# Tuning a minibinder against a NifU C-terminal domain

The target was a NifU C-terminal domain-containing protein from Cytophagales, of the NIF system for iron–sulfur cluster assembly. The binder was a 93-residue miniprotein.

Target sequence: MNSVETNLEDITMRIEASLDNIRPYLEADGGNIRVLGVSDEKVLKLEFVGNCGSCPMSTMTFKAGVEEAIKRSVPEIKSIEVINLS

Starting binder: SPPPPLPANLSAEEVKELLRRLKKLMPGQTFLLFIFFLIIQMSESAEEALRDIREFARRYGIPVAEEVYEFLGAIAANKDKISKEEARDVLLQ

Modelled complex:
């Protein structure tokens, strides 16, 4: 295993740990987040799952909150892309 | 009497009660309240926390009732009275 793959695995594990800290709050509101992957350019790809259909702005709230949490705990991440916001 | 400044010297139990009341004002918005609490934790003062929360809400188009800011101000002025774990327990009840 080369150092690049080990680094991305470490980053992914830390992302999952960070998201586990916020998942209870998301679940209380009827939603959740799934990690799709982290690119070589350190772009975190996420999917919102569950019921967030009662308020259009709740998707923006989830994205904003996740960005704040990840910025604090995994600063290597350059940006966050949410894949299925429909 | 003069308009009161942000409440100070609240007990831990009084701060928790404010959080519980805030939860009732904002049903189904538990994650948003957690974000507001994070902003409070990062801020140097209650005034800074409120300014940052208002800016966050405006930037993302999140409607927040003015009475919510009164609760947030009181909590921010007393943020050292409760731990992150205590706040989590209240928010997730």
């Amino acid at each position: 295993m080369n150092s690049v793959e080990t680094n991305l695995e470490d980053i992914t594990m830390r992302i999952e740990a960070s998201l586990d800290n916020i998942r209870p709050y998301l679940e209380a509101d009827g939603g959740n987040i799934r990690v799709l992957g982290v690119s070589d350019e350190k772009v975190l790809k996420l999917e919102f799952v569950g019921n967030c259909g009662s308020c259009p702005m709740s998707t923006m709230t989830f994205k904003a909150g996740v960005e704040e949490a990840i910025k604090r705990s995994v600063p290597e991440i350059k940006s966050i892309e949410v894949i299925n916001l429909s | 009497s003069p308009p009161p400044p942000l409440p100070a010297n609240l007990s831990a139990e009084e701060v928790k009660e404010l959080l519980r009341r805030l939860k009732k004002l904002m049903p189904g918005q538990t994650f948003l309240l957690f974000i507001f609490f994070l902003i409070i934790q990062m801020s140097e003062s209650a005034e800074e926390a409120l300014r940052d929360i208002r800016e966050f809400a405006r930037r993302y188009g999140i409607p927040v009732a003015e009475e919510v800011y009164e609760f947030l101000g009181a909590i921010a002025a007393n943020k050292d009275k409760i731990s992150k774990e205590e706040a989590r327990d209240v928010l997730l009840q």

Every structure here was computed, as was every verdict on whether binding rose, fell or held; nothing was measured.

The site lay mostly on two helical stretches of the target, one around Ile22, Tyr25 and Asp29, the other running from Thr61 to Arg72. The binder laid its second helix across both, with its fifth helix beside the first stretch and its third helix beside the second. Each mutant was made from, and compared with, the best design so far.

## 1. Gln29→His, Tyr60→Asn and Gln93→Asn

The binder's loop residue Gln29 made a backbone hydrogen bond to the target's Asp29. Its Tyr60, in helix 3, rested on the target's Met60 and Ala64, while Gln93 had no lasting contact.

Bearing these substitutions, the binder was predicted to bind more strongly, and it became the best design so far. His29 traded the hydrogen bond for contact with the target's Met57, Asn60 kept only Ala64, and Asn93 stayed free. With the mutations arriving together, none could claim the credit.

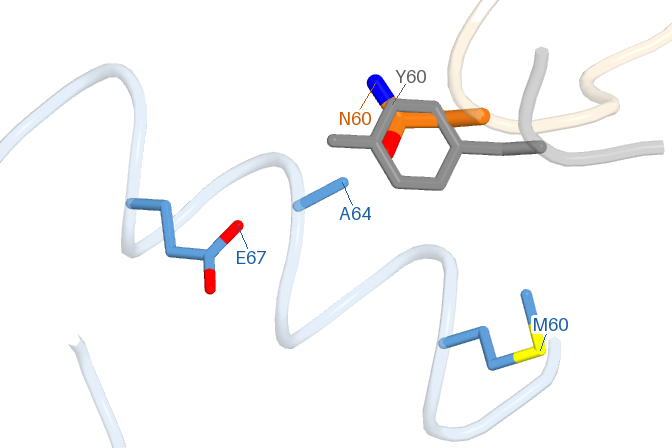
Tyr60→Asn near the target's Met60, Ala64 and Glu67, with the old side chain gray, the new one orange and target residues blue. The close-ups each come from a single predicted structure, whose polar contacts are dashed; the text goes by what most predictions agree on, which may be fewer bonds.

## 2. His29→Gln, Thr30→Ile and Asn93→Asp

The binder's His29 touched the target's Met57, and Asn93 was free. Thr30, in helix 2, lay against the target's Tyr25 and Ala28 and hydrogen-bonded to Asp29 through both backbone and side chain.

Relative to the best design so far, this mutant was predicted to be an equivalent binder, and it was not kept. Gln29 regained its backbone bond and Asp93 stayed free. Ile30 lost the side-chain bond but preserved the other contacts, suggesting that threonine's hydroxyl was dispensable, at least in this combination.

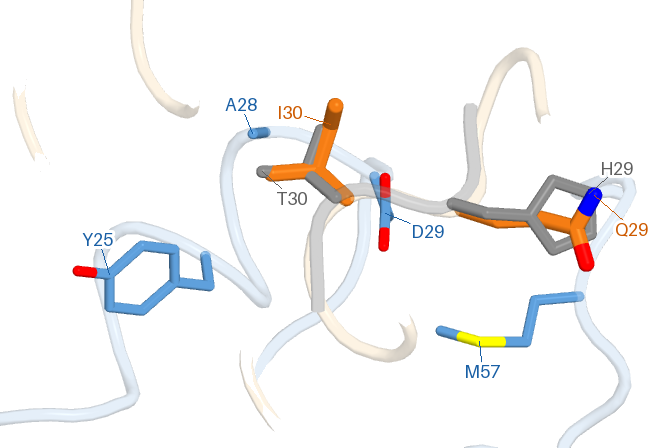
Thr30→Ile and His29→Gln beside the target's Tyr25, Ala28, Asp29 and Met57.

## 3. Glu86→Asp

Glu86, in the binder's helix 5, had no regular partner on the target.

The mutation seemed to leave predicted affinity intact and was set aside. Asp86 also stayed clear of the target, so shortening the acid probably mattered little. The binder's Leu38 lost touch with the target's Arg72 at no evident cost.

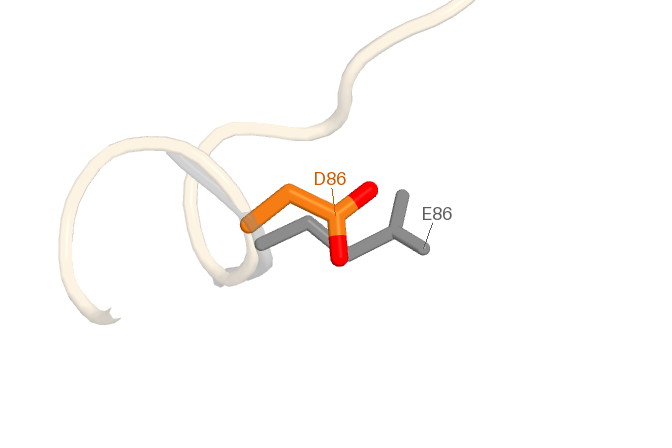
Glu86→Asp, with no target residue near enough to draw.

## 4. His29→Gly, Thr30→Arg and Arg88→Lys

Besides changing the binder's His29 and Thr30, which met the target around Met57 and Asp29, this mutant altered Arg88, which leaned from helix 5 onto the target's Tyr25.

Its modelled grip was looser than before, and it was dropped. Gly29 only grazed Asp29, and Arg30 kept just the backbone bond, with no salt bridge to that acid. Lys88 still reached Tyr25. The lost packing at binder positions 29 and 30 was a plausible cause, though no mutation was isolated.

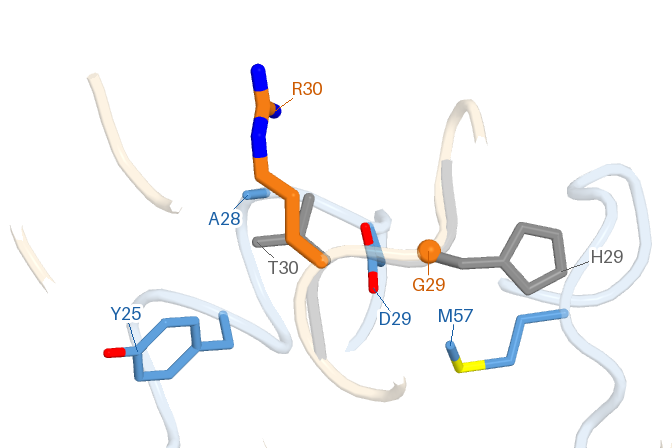
Thr30→Arg and His29→Gly with the target's Tyr25, Ala28, Asp29 and Met57.

## 5. Phe31→Met

The binder's Phe31 sat in helix 2 among the target's Ile22, Tyr25, Leu26, Phe62, Gly65 and Val66, its backbone hydrogen-bonded to Asp29.

It would seem that methionine left computed affinity lower, so phenylalanine stayed. Met31 kept those contacts except Phe62, and the binder's His29 gained a backbone bond to Asp29. A flexible chain probably filled this hydrophobic pocket less well than a rigid ring that could meet the target's own phenylalanine.

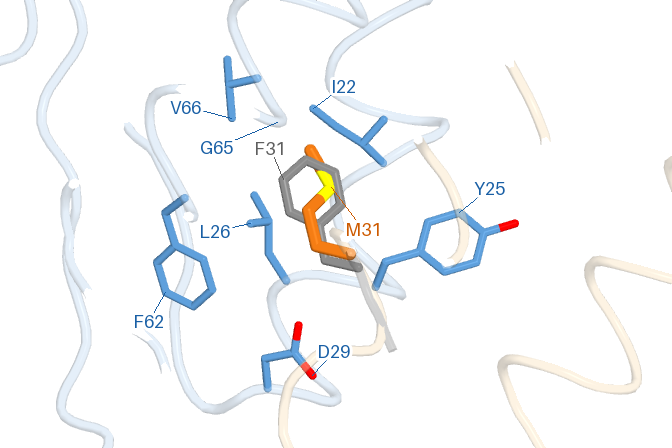
Phe31→Met among the target's Ile22, Tyr25, Leu26, Asp29, Phe62, Gly65 and Val66.

## 6. Ile39→Val, Phe56→Val and Asn60→Gln

The binder's Ile39, in helix 2, brushed the target's Glu68 and Arg72. In helix 3, Phe56 covered Ala64 and Glu68, and Asn60 touched Ala64.

The prediction: likely a poorer binder than the best design so far, which stood. The binder shifted on the target, and neither valine held a contact. Gln60 hydrogen-bonded to the target's Ser58 and Thr61, and Leu38 reached Glu68, but the hold on Val66 and Arg72 slipped. The new bonds may not have repaid the lost hydrophobic bulk.

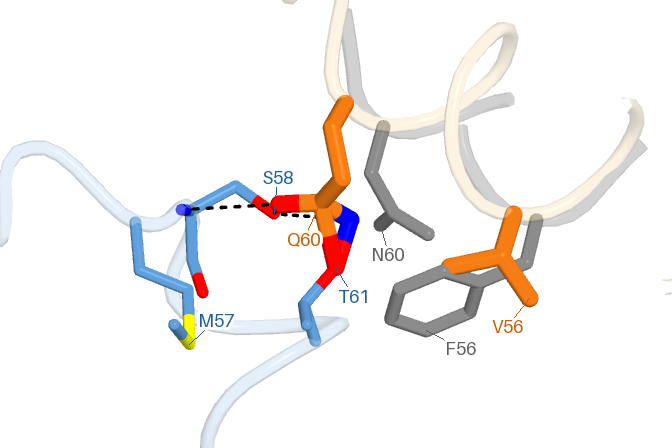
Asn60→Gln and Phe56→Val with the target's Met57, Ser58 and Thr61, the old binder laid onto the new pose.

## 7. Phe34→His

The binder's Phe34, a helical turn beyond Phe31, lay against the target's Ile22 and Tyr25.

With histidine there, the binder was predicted to bind with unchanged strength, and the mutation was not adopted. His34 lost Ile22 but stayed against Tyr25 and hydrogen-bonded to it. The polar interaction may have offset the lost packing.

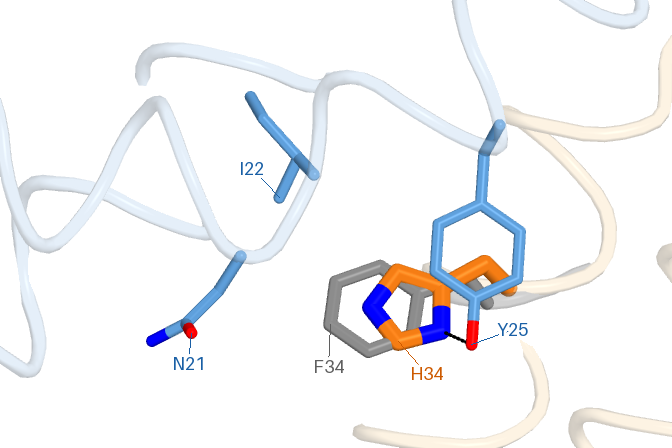
Phe34→His beside the target's Asn21, Ile22 and Tyr25.

## 8. Leu32→Val

Leu32, in the binder's helix 2, made only glancing contact with the target's Asp29.

Valine made for a poorer binder in the model and was rejected. Val32 skimmed the target's Met57 and Thr61, and the binder's Leu38 parted from Arg72. These small changes did not explain the result; valine's weaker preference for helices might have contributed.

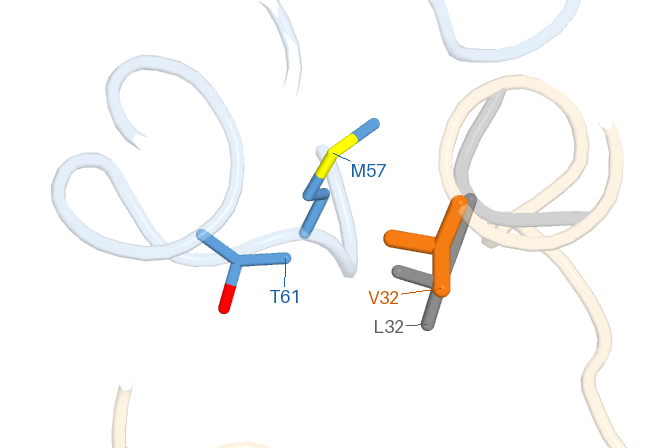
Leu32→Val near the target's Met57 and Thr61.

## 9. Arg88→Gln

The binder's Arg88 rested against the target's Tyr25.

Glutamine seemed to leave computed affinity intact, and arginine was retained. Gln88 hardly reached the tyrosine, so neither the positive charge nor close contact appeared essential here.

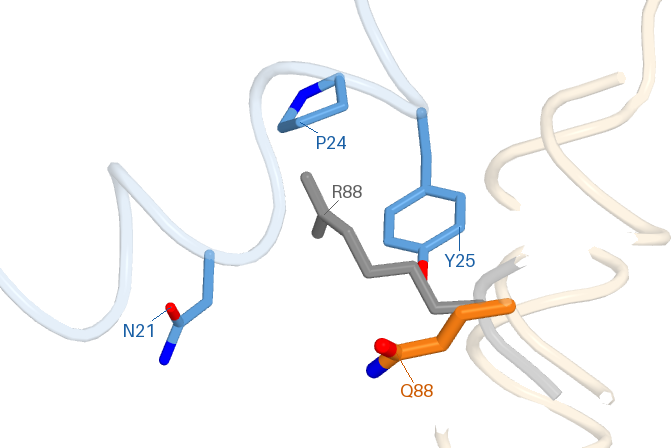
Arg88→Gln with the target's Asn21, Pro24 and Tyr25.

## 10. Leu92→Phe

Leu92, near the end of the binder's helix 5, nestled against the target's Pro24 and Tyr25.

The mutant's predicted grip was far looser than before, and it was discarded. Phe92 kept both contacts and added the target's Ala28, while the binder's Leu91 came away from Tyr25. The larger ring may have crowded a spot that leucine already filled: touching more of the target need not mean fitting it better.

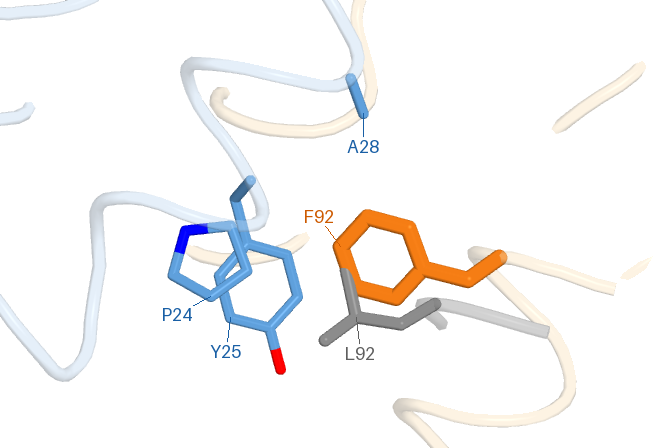
Leu92→Phe against the target's Pro24, Tyr25 and Ala28.

## 11. Leu32→Phe, Asn60→His and Arg88→Lys

The binder's Leu32 grazed the target's Asp29, its Asn60 touched Ala64, and its Arg88 lay on Tyr25.

It would seem that this trio left predicted affinity lower, and none of it was carried forward. Phe32 reached the target's Thr61, while His60 and Lys88 kept their predecessors' partners. The contacts offered no clear explanation, although Leu32 had also been replaced, with a predicted loss, in mutant 8.

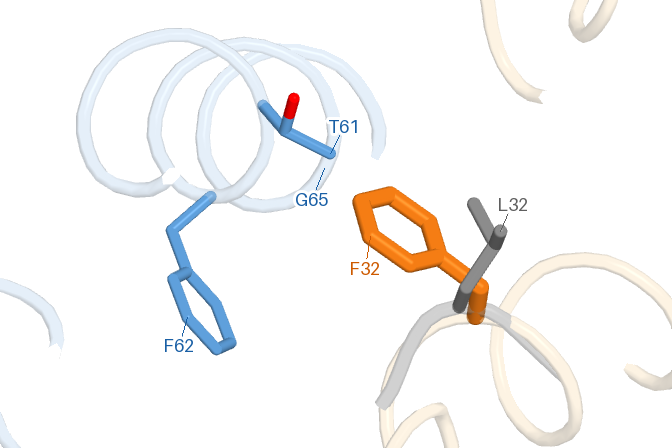
Leu32→Phe near the target's Thr61, Phe62 and Gly65.

## 12. Phe31→Glu, Leu38→Phe and Ile39→Met

All these mutations fell in the binder's helix 2. Phe31 filled the target's hydrophobic pocket, Leu38 lay on Ala69 and Arg72, and Ile39 brushed Glu68 and Arg72.

The computed verdict: likely a far poorer binder than the best design so far, which stayed in place. The mutant could not be placed reliably on the target, so its contacts were unknown. Glu31 was the natural suspect, since burying a charge is costly and even methionine had fallen short there, but the other mutations could have contributed.

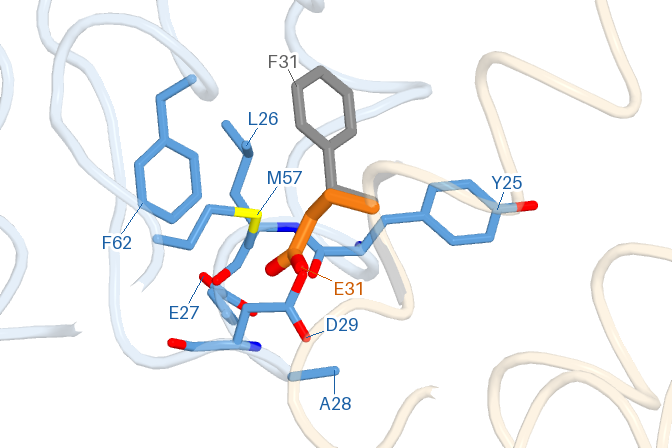
Phe31→Glu near the target's Tyr25, Leu26, Asp29, Met57 and Phe62, the mutant laid onto the earlier design's pose.

## 13. Phe56→Tyr

The ring of the binder's Phe56 lay over the target's Ala64 and Glu68.

Bearing tyrosine, the binder was predicted to bind less strongly, so phenylalanine remained. Tyr56 kept Ala64 but left Glu68 for Thr61, hydrogen-bonding to that residue's backbone. As in mutant 6, the binder's Phe31 lost Val66 and Leu38 lost Arg72. Phenylalanine at position 56 may have helped seat the neighboring helix, a role that a new hydrogen bond did not replace.

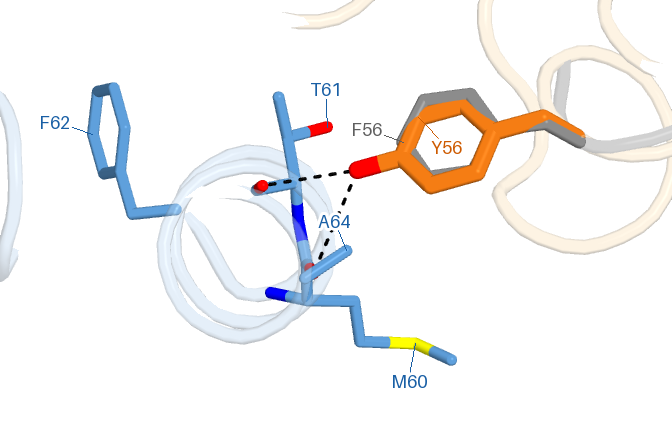
Phe56→Tyr with the target's Met60, Thr61, Phe62 and Ala64, the old binder laid onto the new pose.

## 14. Leu91→Asp

Leu91, in the binder's helix 5, touched the target's Tyr25.

Aspartate gave an equivalent binder in the model and was not kept. Asp91 still met the tyrosine. Such tolerance of a charge suggested that this position lay at the wet rim of the interface.

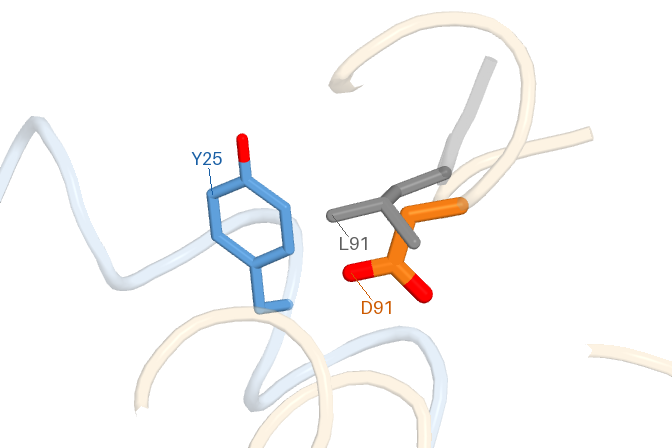
Leu91→Asp beside the target's Tyr25.

## 15. Leu92→Trp

This mutant returned to the binder's Leu92, which sat against the target's Pro24 and Tyr25.

Tryptophan seemed to diminish predicted affinity sharply, and leucine stayed. No trustworthy model of the complex emerged. Together with the phenylalanine result, this suggested that the spot had too little room for an aromatic ring.

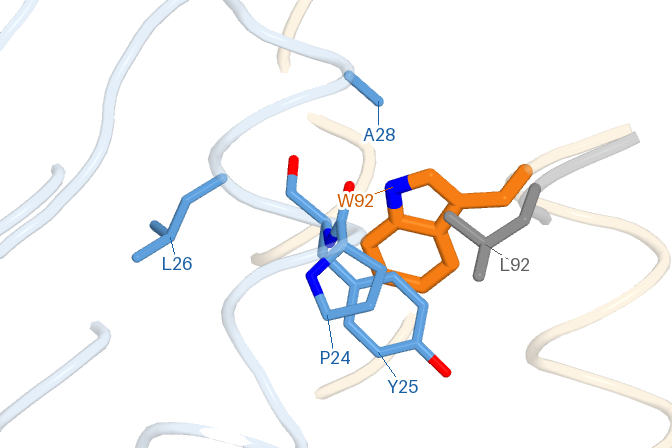
Leu92→Trp with the target's Pro24, Tyr25, Leu26 and Ala28, the mutant laid onto the earlier design's pose.

## 16. Met42→Asp

Met42, farther along the binder's helix 2, lay against the target's Arg72.

The mutant's modelled grip was tighter than before, making it the best design so far. Asp42 formed a salt bridge with Arg72, supplying the opposite charge that methionine lacked. Nearby, the binder's Ile39 settled against Arg72 and its Arg59 paired with the target's Glu68; farther off, Arg88 reached Pro24. Better charge pairing at this edge probably drove the gain.

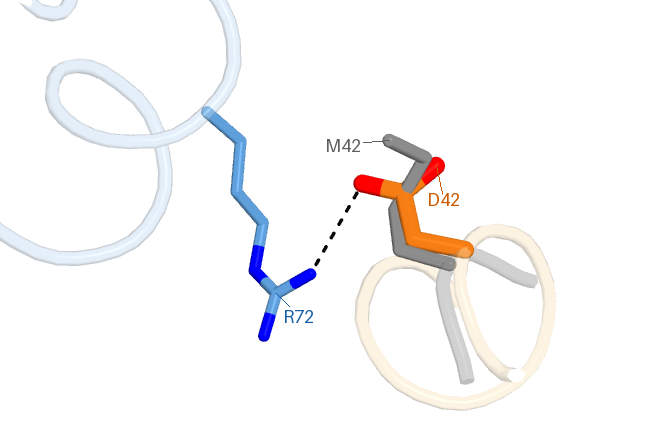
Met42→Asp beside the target's Arg72.

## What this target wants

The best design overall was mutant 16, carrying Gln29→His, Met42→Asp, Tyr60→Asn and Gln93→Asn. It was predicted to bind far better than the starting design, with a confidently modelled interface.

Final binder: SPPPPLPANLSAEEVKELLRRLKKLMPGHTFLLFIFFLIIQDSESAEEALRDIREFARRNGIPVAEEVYEFLGAIAANKDKISKEEARDVLLN

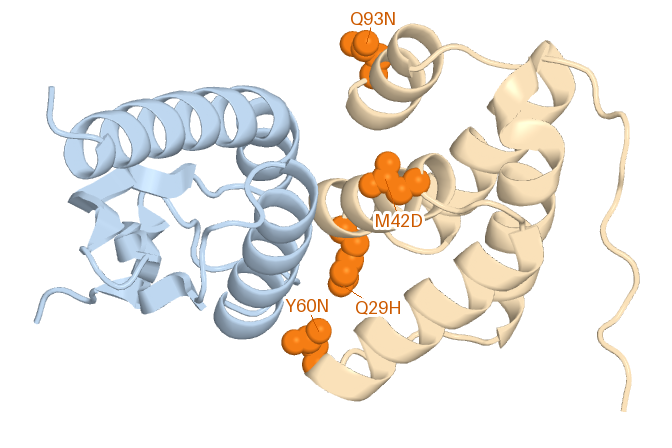
The final complex, with the target pale blue, the binder pale orange and side chains that differ from the start as orange spheres.

The predictions favored a hydrophobic center with matched charges at its edge. On the binder, that meant phenylalanine at 31 for the pocket around the target's Ile22, Leu26 and Phe62, phenylalanine at 56 over Ala64 and Glu68, and leucine at 92 against Pro24 and Tyr25. Aspartate at 42 suited the target's Arg72, with the binder's Arg59 answering Glu68. Leucine was preferred at 32, for less clear reasons.

Binder position 30 appeared to want a compact side chain against the target's Tyr25 and Ala28, with its backbone bonded to Asp29. His29 and Asn60 belonged to a favored combination but were never tested alone. Positions 34, 86, 88 and 91 tolerated the polar replacements tried singly.

Above all, the predictions argued against large aromatics at binder position 92 and against giving up phenylalanine at 31 or 56, even in exchange for new hydrogen bonds.